The target is a TfoX N-terminal domain-containing protein. Its binding site is a surface of strands and loops, rich in aromatic and methionine side chains, with a helix at one edge.

Target sequence: MPAPLPDYVTHSVELLSPLGAVRILRMFGGFGLYVDDVFMALVANEQLYLKADDTTRGRFEAAGCRPFVYEGGSKTVTMSYWTAPDDALESPALMLPWARLAFEAGLRARAAKTRTKRPPTRGKSSS

Starting design, a 64-residue minibinder: DNDMREILKYLIRRIKRAMRRGVSKRKYRKLRKLLRELRSALKYDFSRSEVEEIIIFAAFFDGQ

Co-folded model of the target and the binder:
Amino acid sequence: MPAPLPDYVTHSVELLSPLGAVRILRMFGGFGLYVDDVFMALVANEQLYLKADDTTRGRFEAAGCRPFVYEGGSKTVTMSYWTAPDDALESPALMLPWARLAFEAGLRARAAKTRTKRPPTRGKSSS
Amino acid sequence: DNDMREILKYLIRRIKRAMRRGVSKRKYRKLRKLLRELRSALKYDFSRSEVEEIIIFAAFFDGQ
């Protein structure tokens, strides 16, 4: 038997499983979740957080979800990862619409990542 | 933004401390990759989503 995962992690994996193949990345202080090799969720503080972006953030806000806040040193940042609605935690079918939003946000982020090797387009003129 | 940049600098310091403590060759290689990504995020105009992903992986580096 593999080493047991906390129930809240195995539940999160179960909720995402209709979307595709779920891969867990064990981390210090949390878990990263990939679906079909797209990073799209994390589990921290015993909470599932789904990836969002400017396209999808409003859906999470309207549903009363809360963003993940990271504290690094003396600063904090509100991250673009949001709790799922409580109803979505009841079944994979109810989670699926939210998981799709997170997966799509993950795909958009991956596409943007392939552009990071380009020189900055907004550099200040220094001539 | 400024808070994001300060968090990146904090993570760079944290990663460098971890590397000095003596880690396996495999973990050292992973930490070096994270360090390069953190420095790139400070140097180049990365998207918010990409910077956030780098922060998540660096903050939780034990699994990367």
């Amino acid at each position: 038997m593999p080493a047991p995962l906390p129930d809240y992690v195995t539940h999160s994996v179960e909720l995402l499983s209709p979307l595709g193949a779920v891969r867990i990345l064990r981390m210090f202080g949390g878990f990263g979740l990939y679906v079909d090799d797209v990073f799209m969720a994390l589990v921290a503080n015993e909470q599932l957080y789904l990836k969002a972006d400017d396209t999808t953030r409003g859906r999470f806000e309207a549903a009363g979800c809360r963003p993940f806040v990271y504290e690094g040193g003396s600063k904090t940042v509100t991250m673009s990862y949001w709790t799922a609605p409580d109803d979505a935690l009841e079944s994979p079918a109810l989670m699926l619409p939210w998981a799709r939003l997170a997966f799509e946000a993950g795909l958009r982020a991956r596409a943007a990542k392939t552009r990071t090797k380009r020189p900055p387009t907004r550099g200040k003129s220094s001539s | 933004d400024n808070d994001m940049r300060e968090i990146l600098k904090y993570l760079i310091r944290r990663i460098k401390r971890a590397m000095r403590r003596g880690v396996s060759k495999r973990k050292y290689r992973k930490l070096r990759k994270l360090l390069r990504e953190l420095r790139s995020a400070l140097k180049y105009d990365f998207s918010r989503s990409e910077v956030e992903e780098i922060i998540i992986f660096a903050a939780f580096f034990d699994g990367q």

Every outcome here is a prediction drawn from a computed structure of the complex, and neither structures nor outcomes are measured.

The binder starts with helix 1 against the target's Y70 to V77 stretch. Helix 3 lays I55, I56, F57 and F60 across a hydrophobic patch that includes target M27, F39, L42 and M79. Each mutant is made from, and compared with, the best design so far, called the template. Residues belong to the binder unless marked as the target's.

## Mutant 1

Given R14V, E50W, A59V and F60M, the mutant is expected to fall short of the template in binding. W50 loses the glutamate's contact with target K113. M60 reaches target G30 and L42 but leaves target F28 and F68, so lost aromatic packing may contribute. With simultaneous mutations, no single one can be blamed.

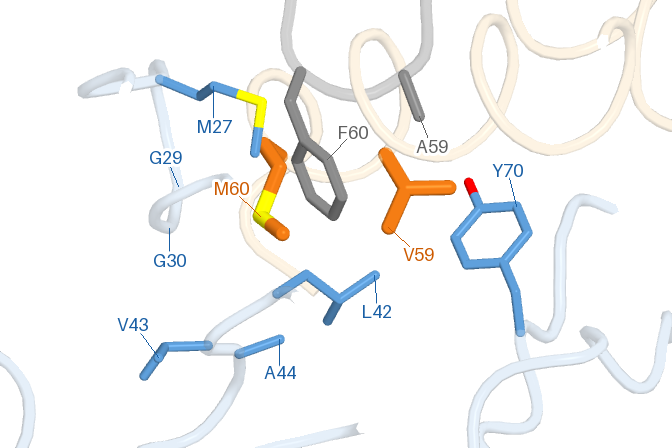
F60M and A59V near target M27, G29, L42 and Y70, with old side chains gray, new ones orange and target residues blue. Throughout, dashed lines are the polar contacts of just the one model drawn; only those that persist from model to model count as bonds in the text.

## Mutant 2

Swap in F46S, E53V and I56V, and the predicted result is a weaker binder. Position 46 stays off the interface, while V53 keeps target F39 and adds target Y81. The shorter V56 trades target M27 and Y81 for target F68. The binder also shifts, and these mixed changes offer no clear cause.

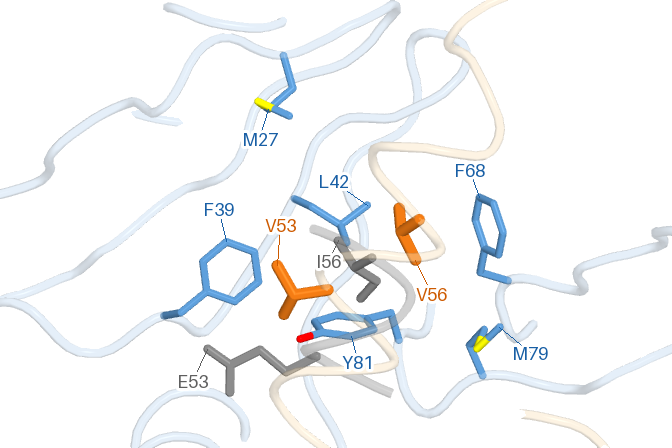
I56V and E53V among target M27, F39, L42, F68, M79 and Y81.

## Mutant 3

Incorporating F57L, A59V and F60V is predicted to reduce affinity sharply. F57 covers target L25, M27 and F39, whereas L57 only grazes the first. V60 gives up target F28, G29 and F68. Although V59 gains target M27, the smaller aliphatic side chains probably cannot replace the broad faces of two rings.

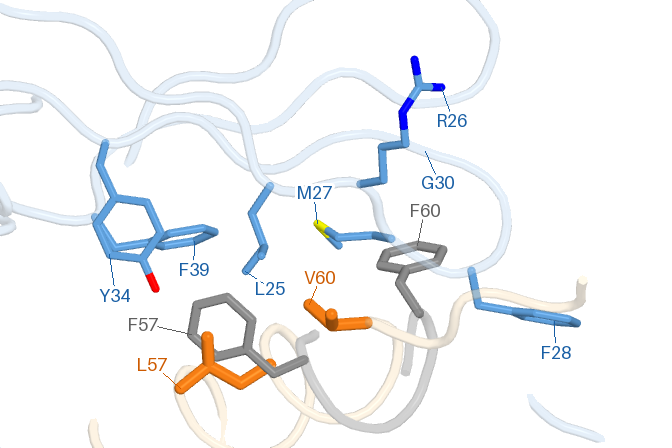
F60V and F57L beside target L25, M27, F28 and F39.

## Mutant 4

For this binder, I7V with F46L helps predicted binding. V7 keeps the isoleucine's contacts with target Y70, G72, K75 and V77, dropping only target T76. Position 46 has no lasting contact before or after, so the contacts do not explain the gain. Both mutations enter the template.

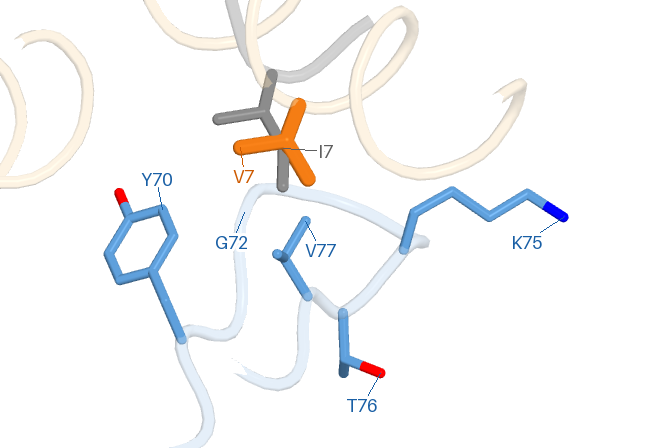
I7V against target Y70, G72, K75, T76 and V77.

## Mutant 5

As a result of D1S, D3N, E50T and I55L, computed affinity increases. N3 exchanges a salt bridge to target K75 for packing there and a hydrogen bond to the target's T76 backbone. L55 keeps target Y70 and M79 and adds target V77, perhaps because leucine branches farther from the backbone. T50 only brushes target K113, and S1 stays free.

The binder shifts too, bringing K27 and L31 of helix 2 onto target F28 and giving F60 a backbone hydrogen bond with target G29. All four mutations are carried forward.

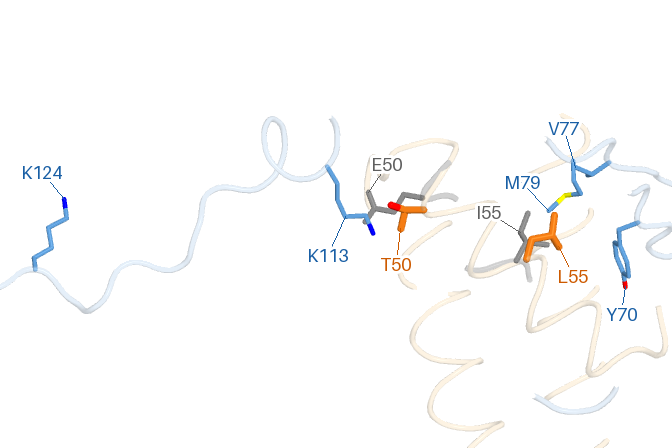
I55L and E50T with target Y70, V77, M79 and K113.

## Mutant 6

According to the prediction, T50W, L55F, F57M and F61W make the binder worse at holding the target. W50 gains packing against target K113, but F55 loses target V77, M57 loses target M27, and W61 hardly reaches target F28. K27 and L31 also leave that ring. Larger side chains do not guarantee more contact.

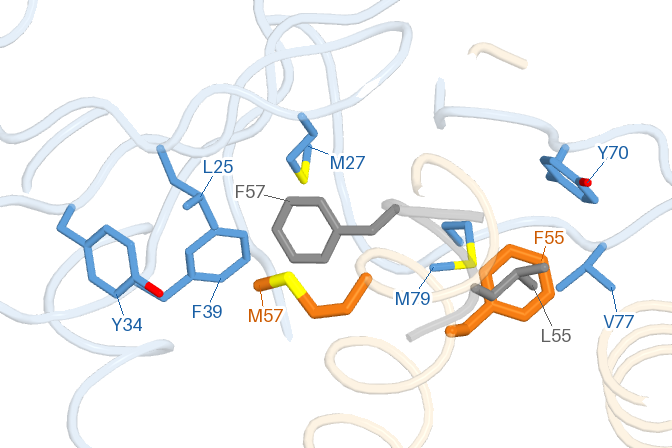
F57M and L55F near target L25, M27, F39, Y70, V77 and M79.

## Mutant 7

Given L31A, E52N and L55M, binding is expected to fall far below the template's. A31 no longer reaches target F28, and M55 lets go of target Y70. E52 hydrogen-bonds to both the backbone and side chain of target S80, while the shorter N52 keeps only the backbone bond. Losses at separate places plausibly add up.

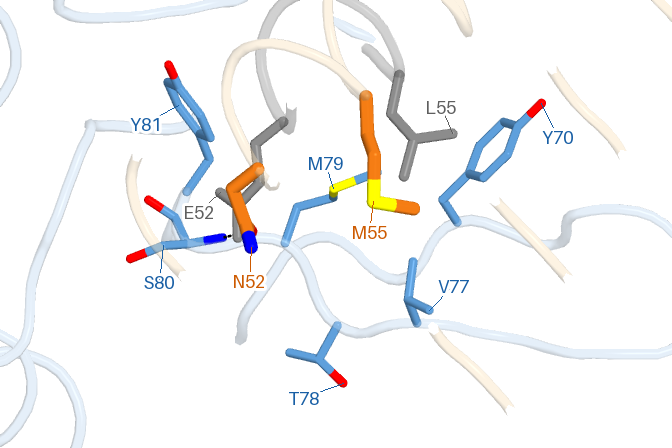
E52N and L55M beside target Y70, V77, M79 and S80.

## Mutant 8

Swap in A59Y and F60I, and the binder ends up weaker in the model. Y59 adds target G29 to its contact with target Y70. However, the template's F60 nestles among target M27, G30, F31, L42 and A44, and I60 retains only the methionine. A branched side chain seems a poor substitute for the flat ring.

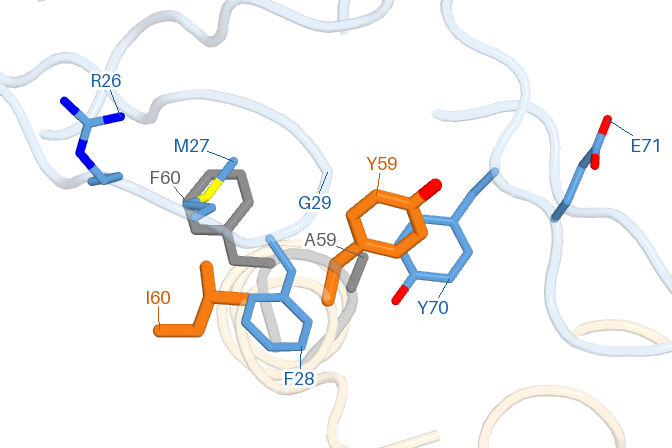
F60I and A59Y near target M27, G29 and Y70, with the old binder laid onto the new pose.

## Mutant 9

Incorporating K27F and E53A is expected to cut affinity greatly. Neither new residue holds a contact: position 27 loses target F28 and position 53 loses target F39. F60 also slips from target F31 and L42. Lysine and glutamate have carbon stems that can lie against aromatic rings, which may be their value here.

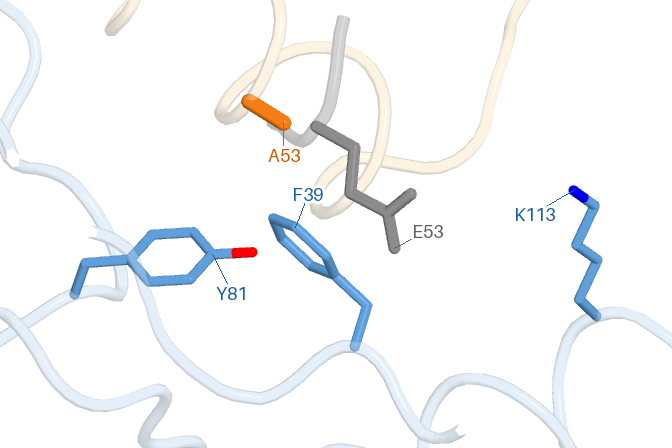
E53A with target F39, Y81 and K113.

## Mutant 10

For this binder, the combination of N3D, L55I, A59Q and F60V severely hinders modelled binding. The two reversions restore the salt bridge to target K75 but leave I55 touching only target Y70. Q59 gains hydrogen bonds to target Y70 and the target's F28 backbone, while V60 abandons the phenylalanine's pocket for target L25. The new polar bonds apparently cannot repay the lost packing.

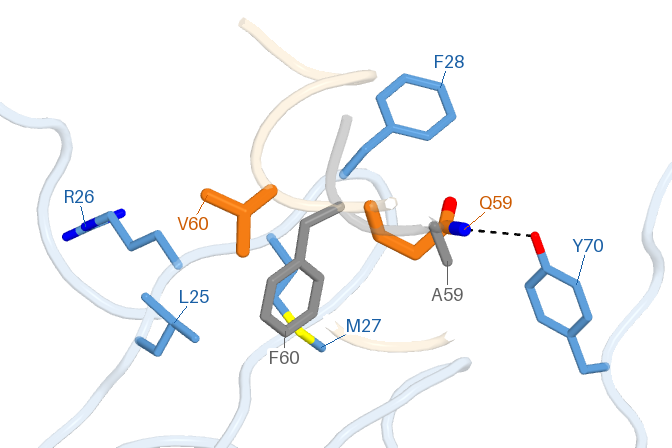
F60V and A59Q near target L25, F28 and Y70, with the old binder overlaid on the new pose.

## Mutant 11

As a result of L34R, E53M and L55Q, predicted affinity drops steeply. The binder cannot be placed reliably, so its new contacts are unknown. In the template, L34 skims target F28, E53 rests on target F39, and L55 meets target Y70, V77 and M79. A polar glutamine may suit that last, greasy patch poorly.

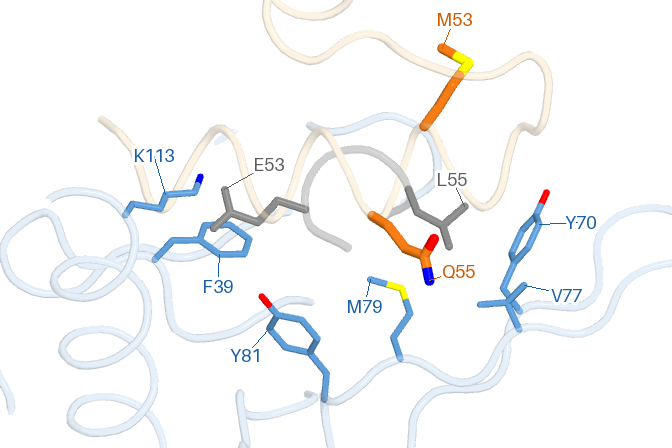
L55Q and E53M with target F39, Y70, V77 and M79.

## Mutant 12

According to the prediction, S49D, I56Y, F57V and Q64I loosen the binder's hold. D49 turns a hydrogen bond with target K51 into a salt bridge, and Y56 hydrogen-bonds to the backbone of target F31 and V43. Against that, V57 keeps only a faint touch on target M27, I64 makes no stable contact, and K27 and L31 leave target F28. Attractive new bonds can accompany a poorer interface overall.

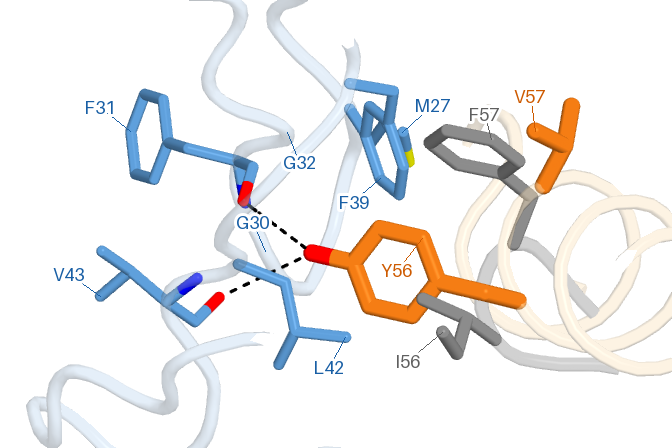
I56Y and F57V among target M27, F31, F39, L42 and V43.

## Mutant 13

Given M4Y, L55N and F60M, the mutant is expected to bind far less well than the template. No trustworthy arrangement of the complex emerges. In the template, M4 and L55 share target V77 while F60 fills its pocket, so the mutations may disturb several hydrophobic supports at once.

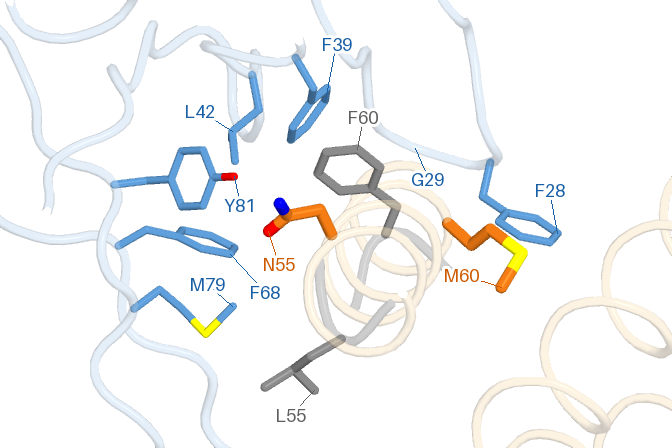
F60M and L55N near target F28, G29, L42 and M79, with the mutant laid onto the earlier design's pose.

## Mutant 14

Swap in Y10D, E52N, A59F and F60N, and the model gives a much weaker binder. Its position is too uncertain to read contacts from. Previously, Y10 lay over target G72 and G73, E52 bonded to target S80, and A59 sat against target Y70. Replacing the rings at 10 and 60 with small polar groups probably sacrifices packing.

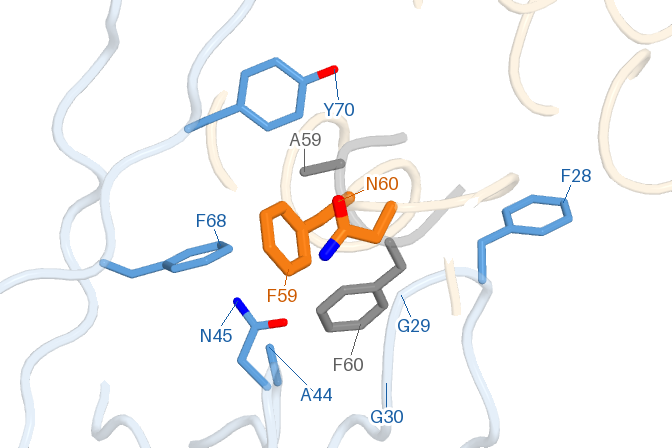
F60N and A59F with target F28, G29, A44, F68 and Y70.

## Mutant 15

Incorporating N3Y, E53L and Q64I is predicted to lower affinity drastically. Again there is no dependable model of the interface. All three mutations replace polar residues with more hydrophobic ones, including N3, which bonds to the target's T76 backbone, and E53, which lies on target F39. Hydrophobicity alone does not appear to satisfy this site.

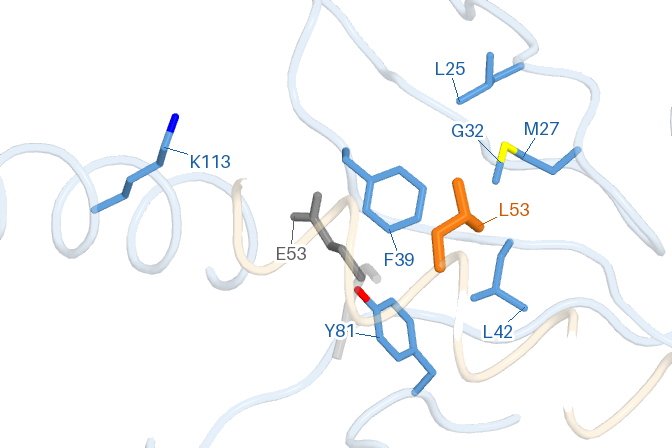
E53L with target M27, F39, Y81 and K113.

## Mutant 16

For this binder, the set M4V, E53K, F57Y and D62E is roughly neutral for predicted binding. V4 still meets target V77, and E62 still hydrogen-bonds to target Y70. Y57 keeps target M27 while trading target L25 and F39 for target F28. Despite its reversed charge, K53 stays on target F39 and bonds to target Y34, suggesting that a long stem and polar tip matter more than the sign of the charge. The template is unchanged.

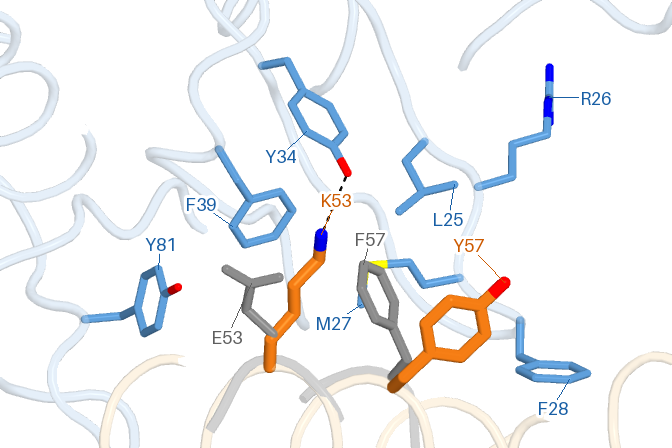
F57Y and E53K beside target M27, F28, Y34 and F39.

## Mutant 17

As a result of L11I, S47P and I56V, computed affinity rises. P47, in the loop before helix 3, meets target A112 and T116, where serine had no lasting contact; proline may also stiffen the loop. I11 eases off target Y70, and V56 loses target F39 but keeps target L42, M79 and Y81. Since I56V also appears in the unsuccessful mutant 2, it looks tolerable here without being proven helpful. All three mutations join the template.

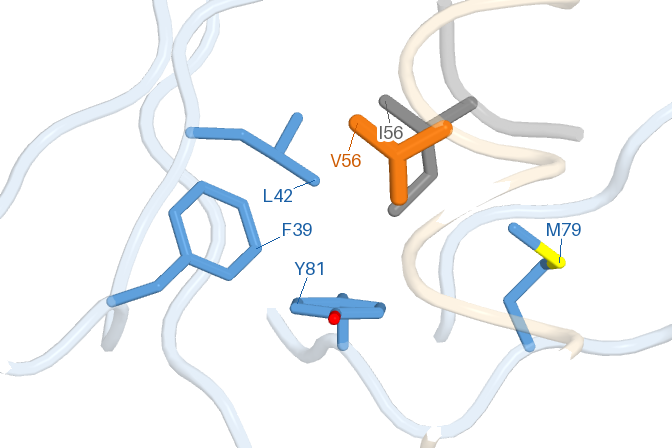
I56V among target F39, L42, M79 and Y81.

## Mutant 18

According to the prediction, N2E and Q64N make the binder far worse at holding the target. Position 2 stays off the interface. In the current template, Q64 lies against target Y70 and E71 and hydrogen-bonds with target N45 and E71. N64, one methylene shorter, keeps none of this. Lost reach is a plausible cause, though the new charge at position 2 cannot be excluded.

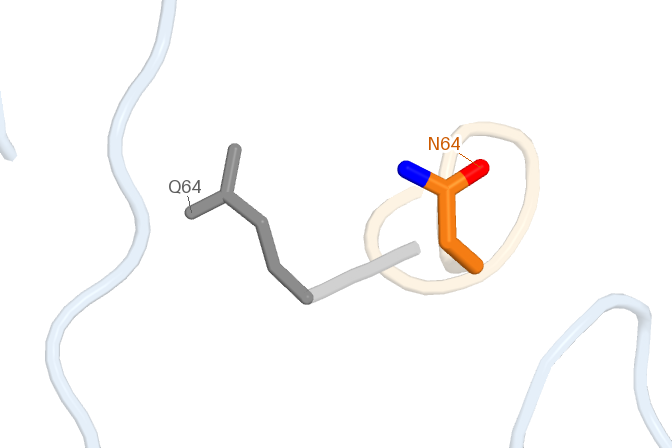
Q64N, with the old binder laid onto the new pose and no target residue close enough to draw.

## What this target wants

The best design is mutant 17, predicted to bind far better than the start. It carries D1S, D3N, I7V, L11I, F46L, S47P, E50T, I55L and I56V.

Final sequence: SNNMREVLKYIIRRIKRAMRRGVSKRKYRKLRKLLRELRSALKYDLPRSTVEEILVFAAFFDGQ

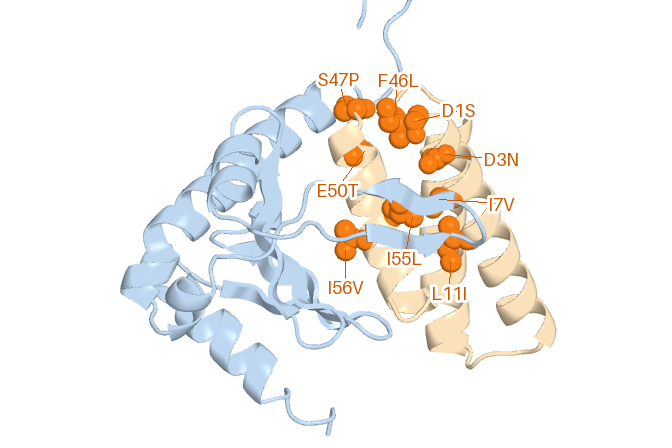
The whole final complex, with the target pale blue, the binder pale orange and side chains that differ from the start as orange spheres.

The predictions favor a hydrophobic face on helix 3, although mutations always come in groups, so each preference is an inference. Position 60 suits phenylalanine, fitted among target M27, F28, F31 and L42. Position 57 suits an aromatic ring over target M27, with tyrosine apparently tolerated. Leucine at 55 spans target Y70, V77 and M79, with valine or isoleucine at 56 and a small alanine at 59.

Around this core, the models favor polar side chains with sufficient reach: E52 for target S80, glutamate or lysine at 53 over target F39, an acid at 62 for target Y70, and Q64 for target E71. On helix 1, N3, a hydrophobic residue at 4, V7 and Y10 follow the target's Y70 to V77 stretch. K27 and L31 cover target F28, and P47 extends the interface to target A112 and T116.

The predictions argue against removing the rings at 57 and 60, making 55 polar, enlarging 59, making 53 hydrophobic, or shortening 52 and 64. They also discourage trading well-fitted packing for extra bulk or a new hydrogen bond.